A tyrosine on one of the target's helices lies against a cluster of antibody side chains, at one end of a site rich in lysines and glutamates. The target is EthR, an HTH-type transcriptional regulator from Actinomycetes, and the binder is an antibody Fv. All the structures and binding effects here are model predictions, and none should be taken as an experimental result.

The target sequence is: MEATEQSRSARKRGAIMDAATQVFVDKGYAGTSMDDIAKLAAVSKQTVYKHFADKEKLFAEIVLATTHRADAMIDLVADIPADADRLEENLARLARQFLTALTQPQVLQLRRLVIANADTFPELGAAWYEQGFERVLATLAGTFRHLADAGLLRIDDPLLAAHHFSGLLLWIPVNQAMFHGGPQHTQEELDRYADAGVSAFLGAYR

The starting design is: VH: QVQLQQPGAELVKPGASVKLSCKASGYDDDDFFLHWVKQRPGHGLEWIGEILLDDGIVNYNEKIQKKATLTADKSSSTAFMQLSSLTSEDSAVYYCARLGFFRDDGVWGAGTTVTVSS VL: DILLTQSPAILSVSPGERVSFSCRASQSINIYFHWYQQRTNGSPRLLIKYITRLVSGIPSRFSGSGSGTDFTLSINSVESEDIANYYCQQDGILPRTFGSGTKLEIK

The two are predicted to dock like this:
Amino acid sequence: MEATEQSRSARKRGAIMDAATQVFVDKGYAGTSMDDIAKLAAVSKQTVYKHFADKEKLFAEIVLATTHRADAMIDLVADIPADADRLEENLARLARQFLTALTQPQVLQLRRLVIANADTFPELGAAWYEQGFERVLATLAGTFRHLADAGLLRIDDPLLAAHHFSGLLLWIPVNQAMFHGGPQHTQEELDRYADAGVSAFLGAYR
Amino acid sequence: QVQLQQPGAELVKPGASVKLSCKASGYDDDDFFLHWVKQRPGHGLEWIGEILLDDGIVNYNEKIQKKATLTADKSSSTAFMQLSSLTSEDSAVYYCARLGFFRDDGVWGAGTTVTVSS
Amino acid sequence: DILLTQSPAILSVSPGERVSFSCRASQSINIYFHWYQQRTNGSPRLLIKYITRLVSGIPSRFSGSGSGTDFTLSINSVESEDIANYYCQQDGILPRTFGSGTKLEIK
């Protein structure tokens, strides 16, 4: 019963975050007003400021919340078995999930917003890269070390190998999306890039 | 660039009220919040609340006893904090501040020393 | 509410020494962590914002580090002008809170 007020406050904060995300994606950082956000969230401007100090803080919260998407991917990359017969299959499954997660439309749009505003918000650019992407790669590097110790890969620098793996997967679909305003590939094309990237990776590291 | 002017001292009697001012200049930000911070002698810093200067929107620290009422006069760019039912526990330096953000390193007023003395 | 625990309460060092100030948050506050300096009879002065970003005009001998719940302010060669109280502050979770402070003394 007493948790009902805290639950309402948490839902209202979430609704404001969702509305703000949509407005920032649609209008950019500079083009967004707190009035626009309040209107879309169906709350007063006073309610928005009660939950968030200002537009900068609200934008920061959205970027930082996006880094939590890494938590699920960390579980996936940590859970790769040392199975020689299924190595390529297991890496291809991971690669496909990795590409699908990083090419979600909202993720791509927020990535572009962070890049476009990196001079003004260098801490958010750093947080996106360090708390999201690098956390996943650090875990993947640990998995690659384990696979190398089991004799399935030949790796001198596991962290660099994790970057090479990611680069082979992401360059085409993500780099193109930064210039075209969103995802440009079907799921079938993404799966093909993932499979080909894994094949190339194993050609270098097996 | 942003400057915050506060009177230096206020001497008041127990049970009375006092209204502290903070005049802001040199700002052009739509989201210009002024913060109020209390510091008792020999103690740390305690956030009281904030007010949006142009709209008068306020947020208070809900974890402390409400002593303060925040208001603003947009035409003079001045924020006010009224402290009511004063006791010796209210003797402190009261700062107004623009706290730091990503783009802005913030600024603090010089503080107003409130002395509650019988 | 986020409790910020600063230790030790007093640091006493010789000029030129390296000194470190510790602050621990009762729960994670992500990047919303800042350090302030307050000289005797002065207002608080922001030194470092968002854990590591040195504020314009602050000497490069100051640095910040940490993550999660454990944060450190360092001065790599203490000068006499650094005699002050040092406070950590968070603004990730309302209400905004400050640590109890660490006083720096020069021997």
């Amino acid at each position: 019963m007493e948790a009902t007020e805290q639950s309402r406050s948490a839902r209202k904060r979430g609704a404001i975050m969702d509305a703000a995300t949509q407005v920032f994606v649609d209008k950019g950082y500079a083009g967004t007003s707190m009035d626009d956000i309040a209107k879309l969230a169906a709350v007063s401007k006073q309610t928005v400021y009660k939950h968030f100090a200002d537009k900068e803080k609200l934008f920061a919260e959205i970027v930082l919340a996006t880094t939590h998407r890494a938590d699920a991917m960390i579980d996936l990359v940590a859970d790769i078995p040392a199975d020689a017969d299924r190595l390529e299959e297991n890496l291809a499954r991971l690669a496909r999930q990795f590409l699908t997660a990083l090419t979600q439309p909202q993720v791509l749009q927020l990535r572009r917003l962070v890049i476009a505003n990196a001079d003004t918000f260098p801490e958010l650019g750093a947080a996106w890269y360090e708390q999201g992407f690098e956390r996943v790669l650090a875990t993947l590097a640990g998995t690659f070390r384990h696979l190398a110790d089991a004799g399935l890969l030949r790796i001198d620098d596991p962290l660099l190998a994790a970057h090479h793996f990611s680069g082979l997967l992401l360059w085409i679909p993500v780099n193109q999306a930064m210039f075209h305003g969103g995802p440009q590939h079907t799921q079938e094309e993404l799966d093909r890039y993932a499979d080909a990237g894994v094949s190339a990776f194993l050609g270098a590291y097996r | 660039q942003v400057q915050l002017q506060q009177p230096g001292a206020e001497l008041v009697k127990p049970g009375a009220s006092v209204k502290l001012s903070c005049k802001a200049s040199g700002y052009d930000d739509d989201d210009f919040f002024l913060h109020w911070v209390k510091q008792r002698p020999g103690h740390g810093l305690e956030w009281i609340g904030e007010i949006l200067l142009d709209d008068g929107i306020v947020n208070y620290n809900e974890k402390i006893q409400k002593k303060a009422t925040l208001t603003a006069d947009k035409s003079s760019s001045t924020a006010f904090m009224q402290l009511s039912s004063l006791t010796s526990e209210d003797s402190a330096v009261y700062y107004c501040a623009r706290l730091g953000f990503f783009r802005d390193d913030g600024v603090w007023g010089a503080g107003t020393t409130v002395t509650v003395s019988s | 509410d986020i409790l910020l625990t600063q230790s030790p309460a007093i640091l006493s060092v010789s000029p030129g020494e390296r000194v470190s100030f510790s602050c621990r948050a009762s729960q994670s506050i992500n990047i919303y962590f800042h350090w302030y300096q307050q000289r005797t009879n002065g207002s608080p002065r922001l030194l470092i914002k968002y854990i590591t970003r040195l504020v314009s005009g602050i000497p490069s001998r100051f640095s910040g580090s940490g993550s999660g719940t454990d944060f450190t302010l360092s001065i790599n060669s203490v000068e006499s002008e650094d005699i002050a109280n040092y406070y950590c502050q968070q603004d990730g979770i309302l209400p905004r809170t400050f640590g109890s402070g660490t006083k720096l003394e020069i021997k």

Numbering runs sequentially along each chain rather than following an antibody scheme. Binder residues carry the prefix VH or VL, and all others belong to the target. That tyrosine is Tyr49, and at the start it meets VH Asp31, VH Phe33, VH Leu52 and VH Ile57. Each round tests one replacement against the reference, meaning the best design so far.

Could leucine in place of VH Phe102 boost binding? No, it likely reduces binding sharply. In the reference, this CDR-H3 ring rests against Ala60, Phe121, Glu123 and Leu124, a largely nonpolar patch. With leucine, the complex cannot be modelled reliably, so there are no new contacts to compare. Leucine is hydrophobic too, which suggests that the patch needs something more specific, perhaps a broad, flat ring.

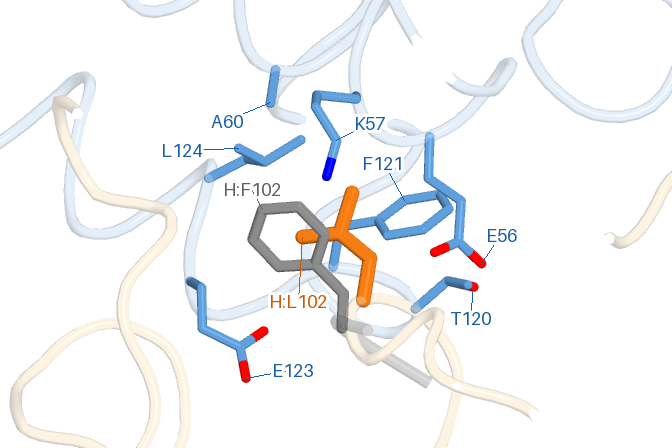
Leucine in place of VH Phe102 near Ala60, Phe121, Glu123 and Leu124, with the old side chain gray, the new one orange and the target's residues blue. Each close-up shows one of several predicted models, with close polar atoms joined by dashes; some don't hold up in repeat predictions, and the text doesn't count them.

With lysine in place of VL Thr52, would you predict a stronger or a weaker binder? Stronger. The threonine, in CDR-L2, has no consistent contact with the target, whereas the longer lysine just reaches Glu130. The touch is light, but a positive charge near a carboxylate is plausibly helpful.

Other contacts shift as well. VH Phe33 picks up Asp54, VH Ile57 picks up Lys45, and the backbone of VL Gly92 forms a hydrogen bond to Lys57, while VH Phe102 loses Glu123. This design becomes the reference.

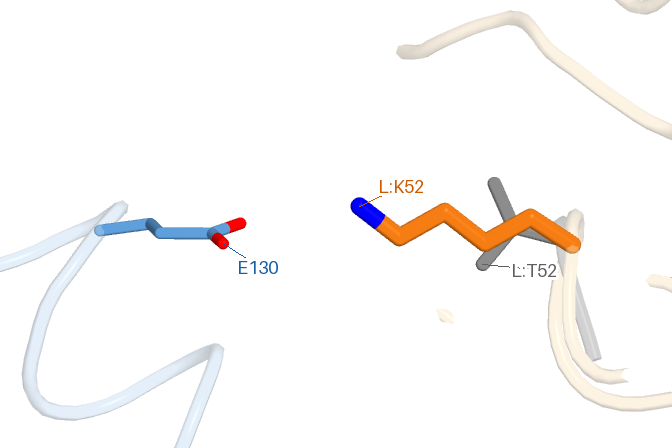
Lysine in place of VL Thr52, shown with Glu130.

Does glutamate in place of VH Ile57 compromise predicted binding? Yes, it does, and the isoleucine stays. In CDR-H2, the isoleucine lies against Lys45, Gln46 and Tyr49. Glutamate only skims the last two and makes no salt bridge with Lys45, and the hydrogen bond from VL Gly92 disappears. A nearby lysine can make an acid look attractive, but this position seems to contribute through nonpolar contact.

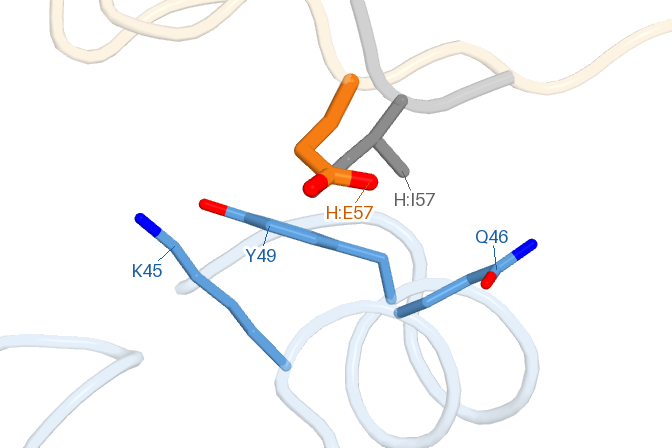
Glutamate in place of VH Ile57, beside Lys45, Gln46 and Tyr49.

How does glutamine in place of VL Asn30 affect the computed favorability of binding? It goes down, so the reference is unchanged. The asparagine, in CDR-L1, touches Leu64 and forms a hydrogen bond with Gln131. Glutamine loses that bond and merely brushes Glu61 and Leu64, and the VL Gly92 bond again drops out. Both side chains end in an amide, so the extra methylene probably carries that group out of position.

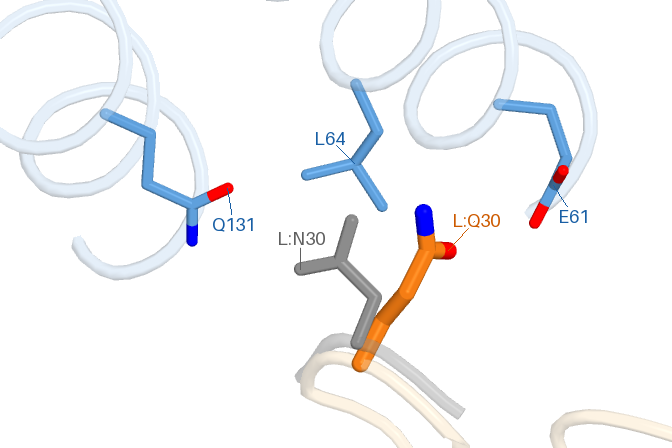
Glutamine in place of VL Asn30, with Glu61, Leu64 and Gln131.

Is leucine in place of VH Phe102, now alongside VL Lys52, expected to enhance or reduce affinity? It is expected to reduce it greatly, and the ring is kept. This time there is a pose to inspect. Leucine holds on to Glu56, Phe121 and Leu124 but no longer reaches Ala60.

Nearby, VH Arg98 gains a salt bridge with Glu56 and VH Arg103 meets Phe121, yet these do not make up the difference. A poorer fit to the patch is a reasonable inference, though the contacts alone hardly explain so large a drop.

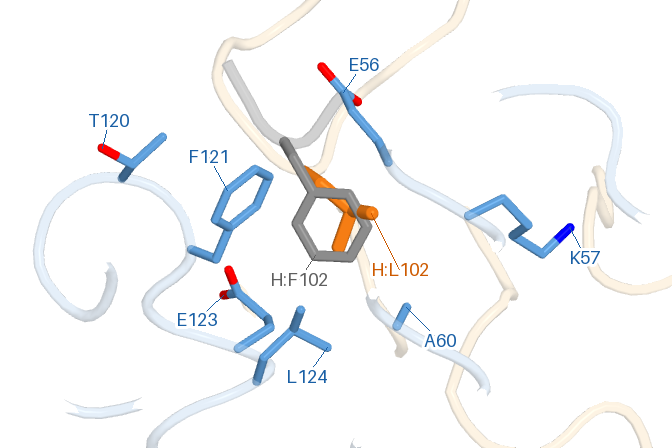
Leucine in place of VH Phe102, among Glu56, Ala60, Phe121 and Leu124.

In what direction, if any, would asparagine in place of VL Tyr32 move predicted binding? Steeply downward, so it is not carried forward. This CDR-L1 tyrosine lies along Lys57, Ala60, Glu61 and Leu64, and forms a hydrogen bond to Glu61. The asparagine variant yields no trustworthy structure of the complex. Asparagine can make hydrogen bonds, but it is presumably too small to cover this stretch of helix.

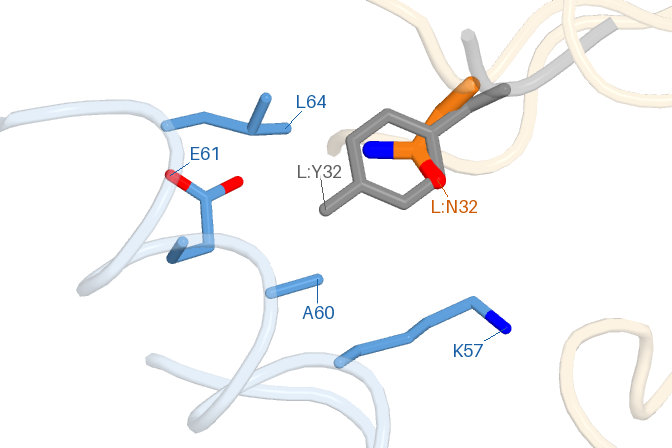
Asparagine in place of VL Tyr32, near Lys57, Ala60, Glu61 and Leu64.

Could isoleucine in place of VH Phe33 strengthen binding? Yes, it likely does, and this design takes over as the reference. The phenylalanine, in CDR-H1, contacts Tyr49 and Asp54. Isoleucine keeps only Tyr49 in this model, while VH Phe102 regains Glu123. A more compact hydrophobic group may let the surfaces settle together better, but the contacts offer no clear explanation.

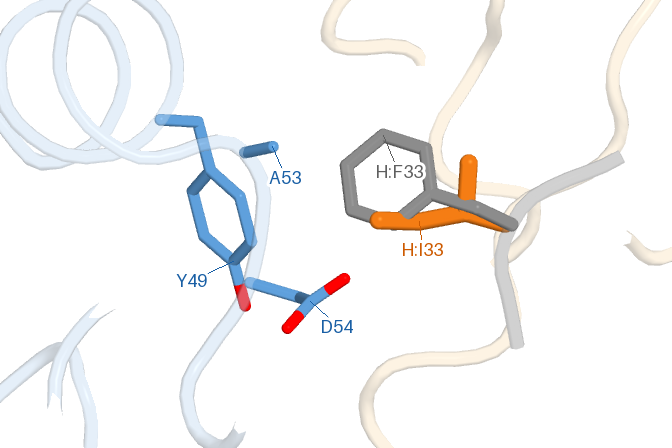
Isoleucine in place of VH Phe33, beside Tyr49, Ala53 and Asp54.

If lysine were put in place of VL Tyr32, would you expect a stronger or a weaker binder? Much weaker, and the tyrosine remains. On paper, lysine could pair with Glu61, the tyrosine's hydrogen-bond partner, but no dependable pose emerges. Like asparagine, it lacks the ring that spans the helix from Lys57 to Leu64. Together, the two results suggest that a polar or charged tip cannot stand in for that surface.

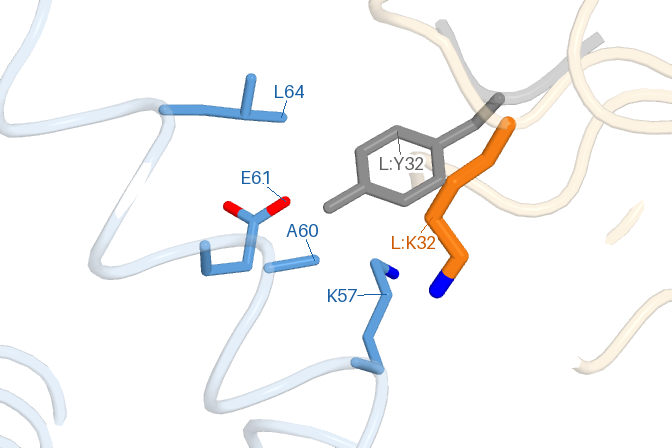
Lysine in place of VL Tyr32, with the variant laid onto the earlier design's pose beside Lys57, Ala60, Glu61 and Leu64.

Does histidine in place of VL Arg53 compromise binding in the model? No, it is an improvement, and it gives us a new reference. The arginine, in CDR-L2, touches Pro122 and forms a salt bridge with Glu123. Histidine still lies against Glu123 but gives up both the bridge and the proline.

Elsewhere, VH Asp31 gains Lys55, VH Arg103 gains Phe121, and VL Ile31 gains Ala127. The shorter side chain may allow a closer overall fit that is worth more than this salt bridge.

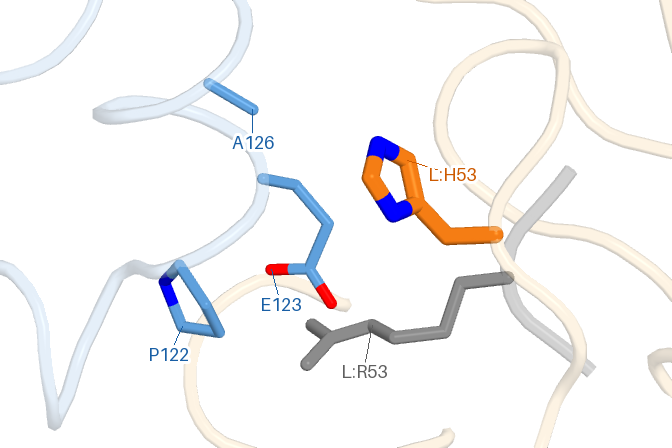
Histidine in place of VL Arg53, with Pro122, Glu123 and Ala126.

What does valine in place of VH Phe102 do to the predicted favorability of binding? It lowers it, so the reference stands. Valine keeps Glu56 and Phe121 and adds Tyr29, but it loses Ala60, Glu123 and Leu124. Its backbone and that of VH Phe101 now form hydrogen bonds to Glu56, while VH Arg103 loses its salt bridge there. Farther off, VH Asp31 trades Lys55 for Met34 and a salt bridge with Lys45. The interface seems to rearrange without recovering what the ring supplied.

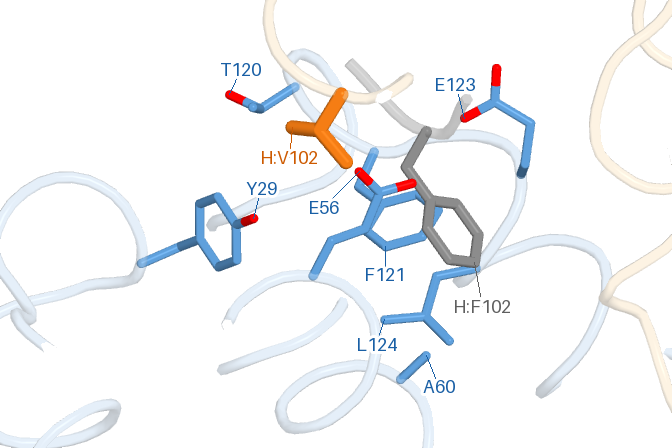
Valine in place of VH Phe102, among Tyr29, Glu56, Ala60, Phe121 and Leu124.

Should we expect glutamine in place of VL Leu94 to raise or lower affinity? Neither: the prediction is about the same, and leucine is retained. This CDR-L3 leucine only grazes Lys50, and glutamine makes a similarly faint contact with Ala53. With so little interaction either way, polarity appears to matter little here.

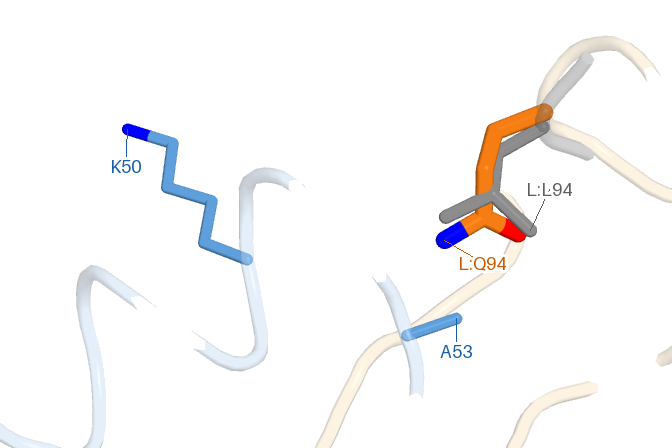
Glutamine in place of VL Leu94, near Lys50 and Ala53.

Which way, if any, would phenylalanine in place of VL Leu94 move modelled binding? It stays about where it is, as does the reference. The light touch on Lys50 goes, and the ring finds no lasting partner on the target. Taken with the glutamine result, this points to a position on the rim, where extra hydrophobic bulk has little to meet.

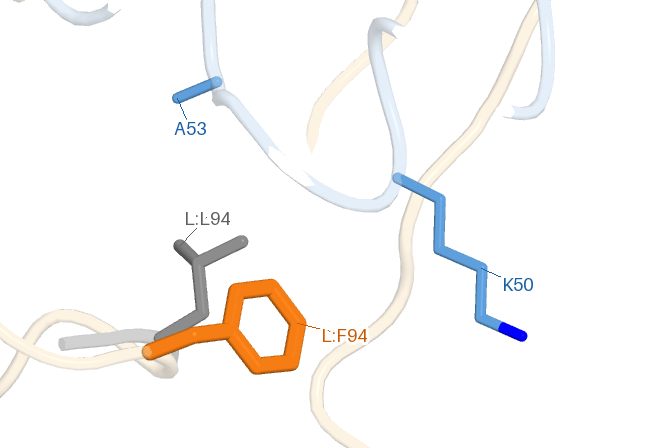
Phenylalanine in place of VL Leu94, near Lys50 and Ala53.

Could threonine in place of VH Phe102 improve binding? No, it likely weakens it, and the replacement is dropped. Small and polar, threonine leaves the nonpolar patch and only just reaches Glu56. VH Arg103 also loses its close fit against Glu56 and Phe121, and VH Asp31 loses Lys55.

Leucine, valine and threonine all miss Ala60, consistent with a need for the ring's reach and shape. Size alone cannot be the explanation, because leucine, the largest of them, fares worst, although on earlier references.

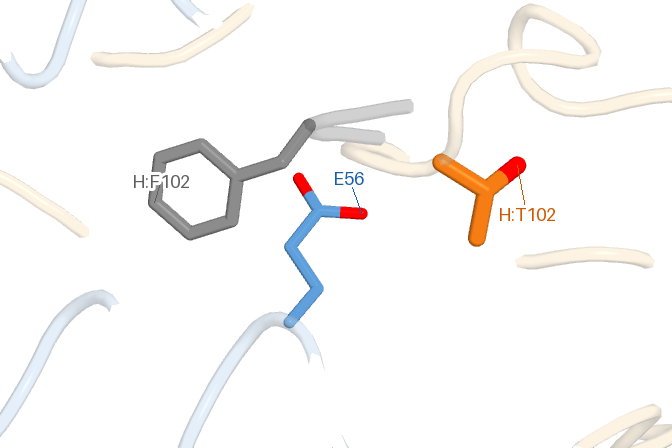
Threonine in place of VH Phe102 beside Glu56, with the old binder laid onto the new pose.

With asparagine in place of VH Arg103, would the predicted binder be stronger or weaker? Weaker, so arginine stays. This CDR-H3 arginine lies along Glu56, Thr120 and Phe121 and forms a salt bridge with Glu56. Asparagine keeps only Thr120, and VH Asp31 again loses Lys55. Length and charge disappear together, so either or both may account for the decline.

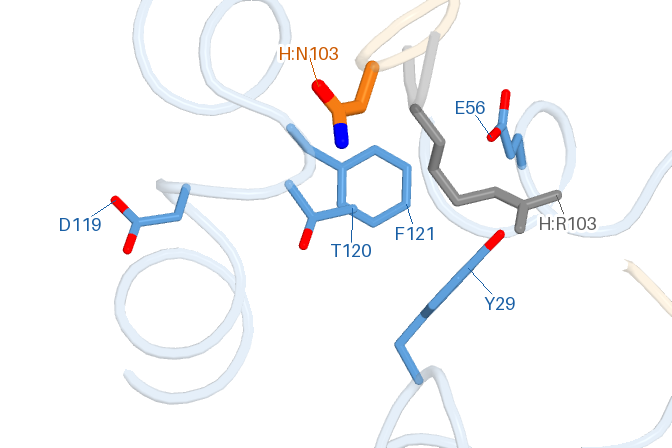
Asparagine in place of VH Arg103, with Glu56, Thr120 and Phe121.

The best design overall carries VH Ile33, VL Lys52 and VL His53, and it is predicted to bind far better than the starting one. Its sequence is: VH: QVQLQQPGAELVKPGASVKLSCKASGYDDDDFILHWVKQRPGHGLEWIGEILLDDGIVNYNEKIQKKATLTADKSSSTAFMQLSSLTSEDSAVYYCARLGFFRDDGVWGAGTTVTVSS VL: DILLTQSPAILSVSPGERVSFSCRASQSINIYFHWYQQRTNGSPRLLIKYIKHLVSGIPSRFSGSGSGTDFTLSINSVESEDIANYYCQQDGILPRTFGSGTKLEIK

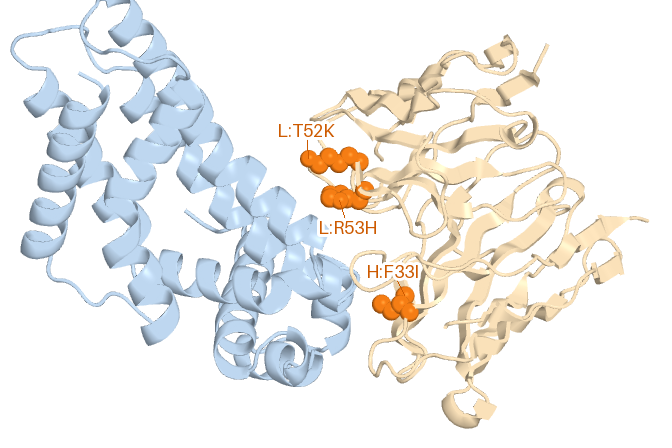
The whole final complex, with the target pale blue, the binder pale orange and the side chains that differ from the start as orange spheres.

The final interface is modelled with confidence. In it, VL Lys52 forms a full salt bridge with Glu130, VH Ile33 touches Asp54 as well as Tyr49, and the framework residue VL Lys49 supplies a salt bridge to Glu123.

So what does this target want? Above all, the predictions favor aromatic rings at VH Phe102, over Ala60, Phe121 and Leu124, and at VL Tyr32, along the helix bearing Glu61. Around Tyr49 they favor branched hydrophobic side chains, with isoleucine at VH positions 33 and 57. They also favor long, positive side chains at VH Arg103 and VL Lys52, facing Glu56 and Glu130, a short amide at VL Asn30 for Gln131, and a compact histidine at VL position 53. VL position 94 appears tolerant.

The predictions argue against giving up either key ring, putting an acid at VH position 57, lengthening VL Asn30 or trading VH Arg103 for a short, neutral residue. They also caution against choosing a side chain for its charge alone, since fit seems to count for at least as much on this surface.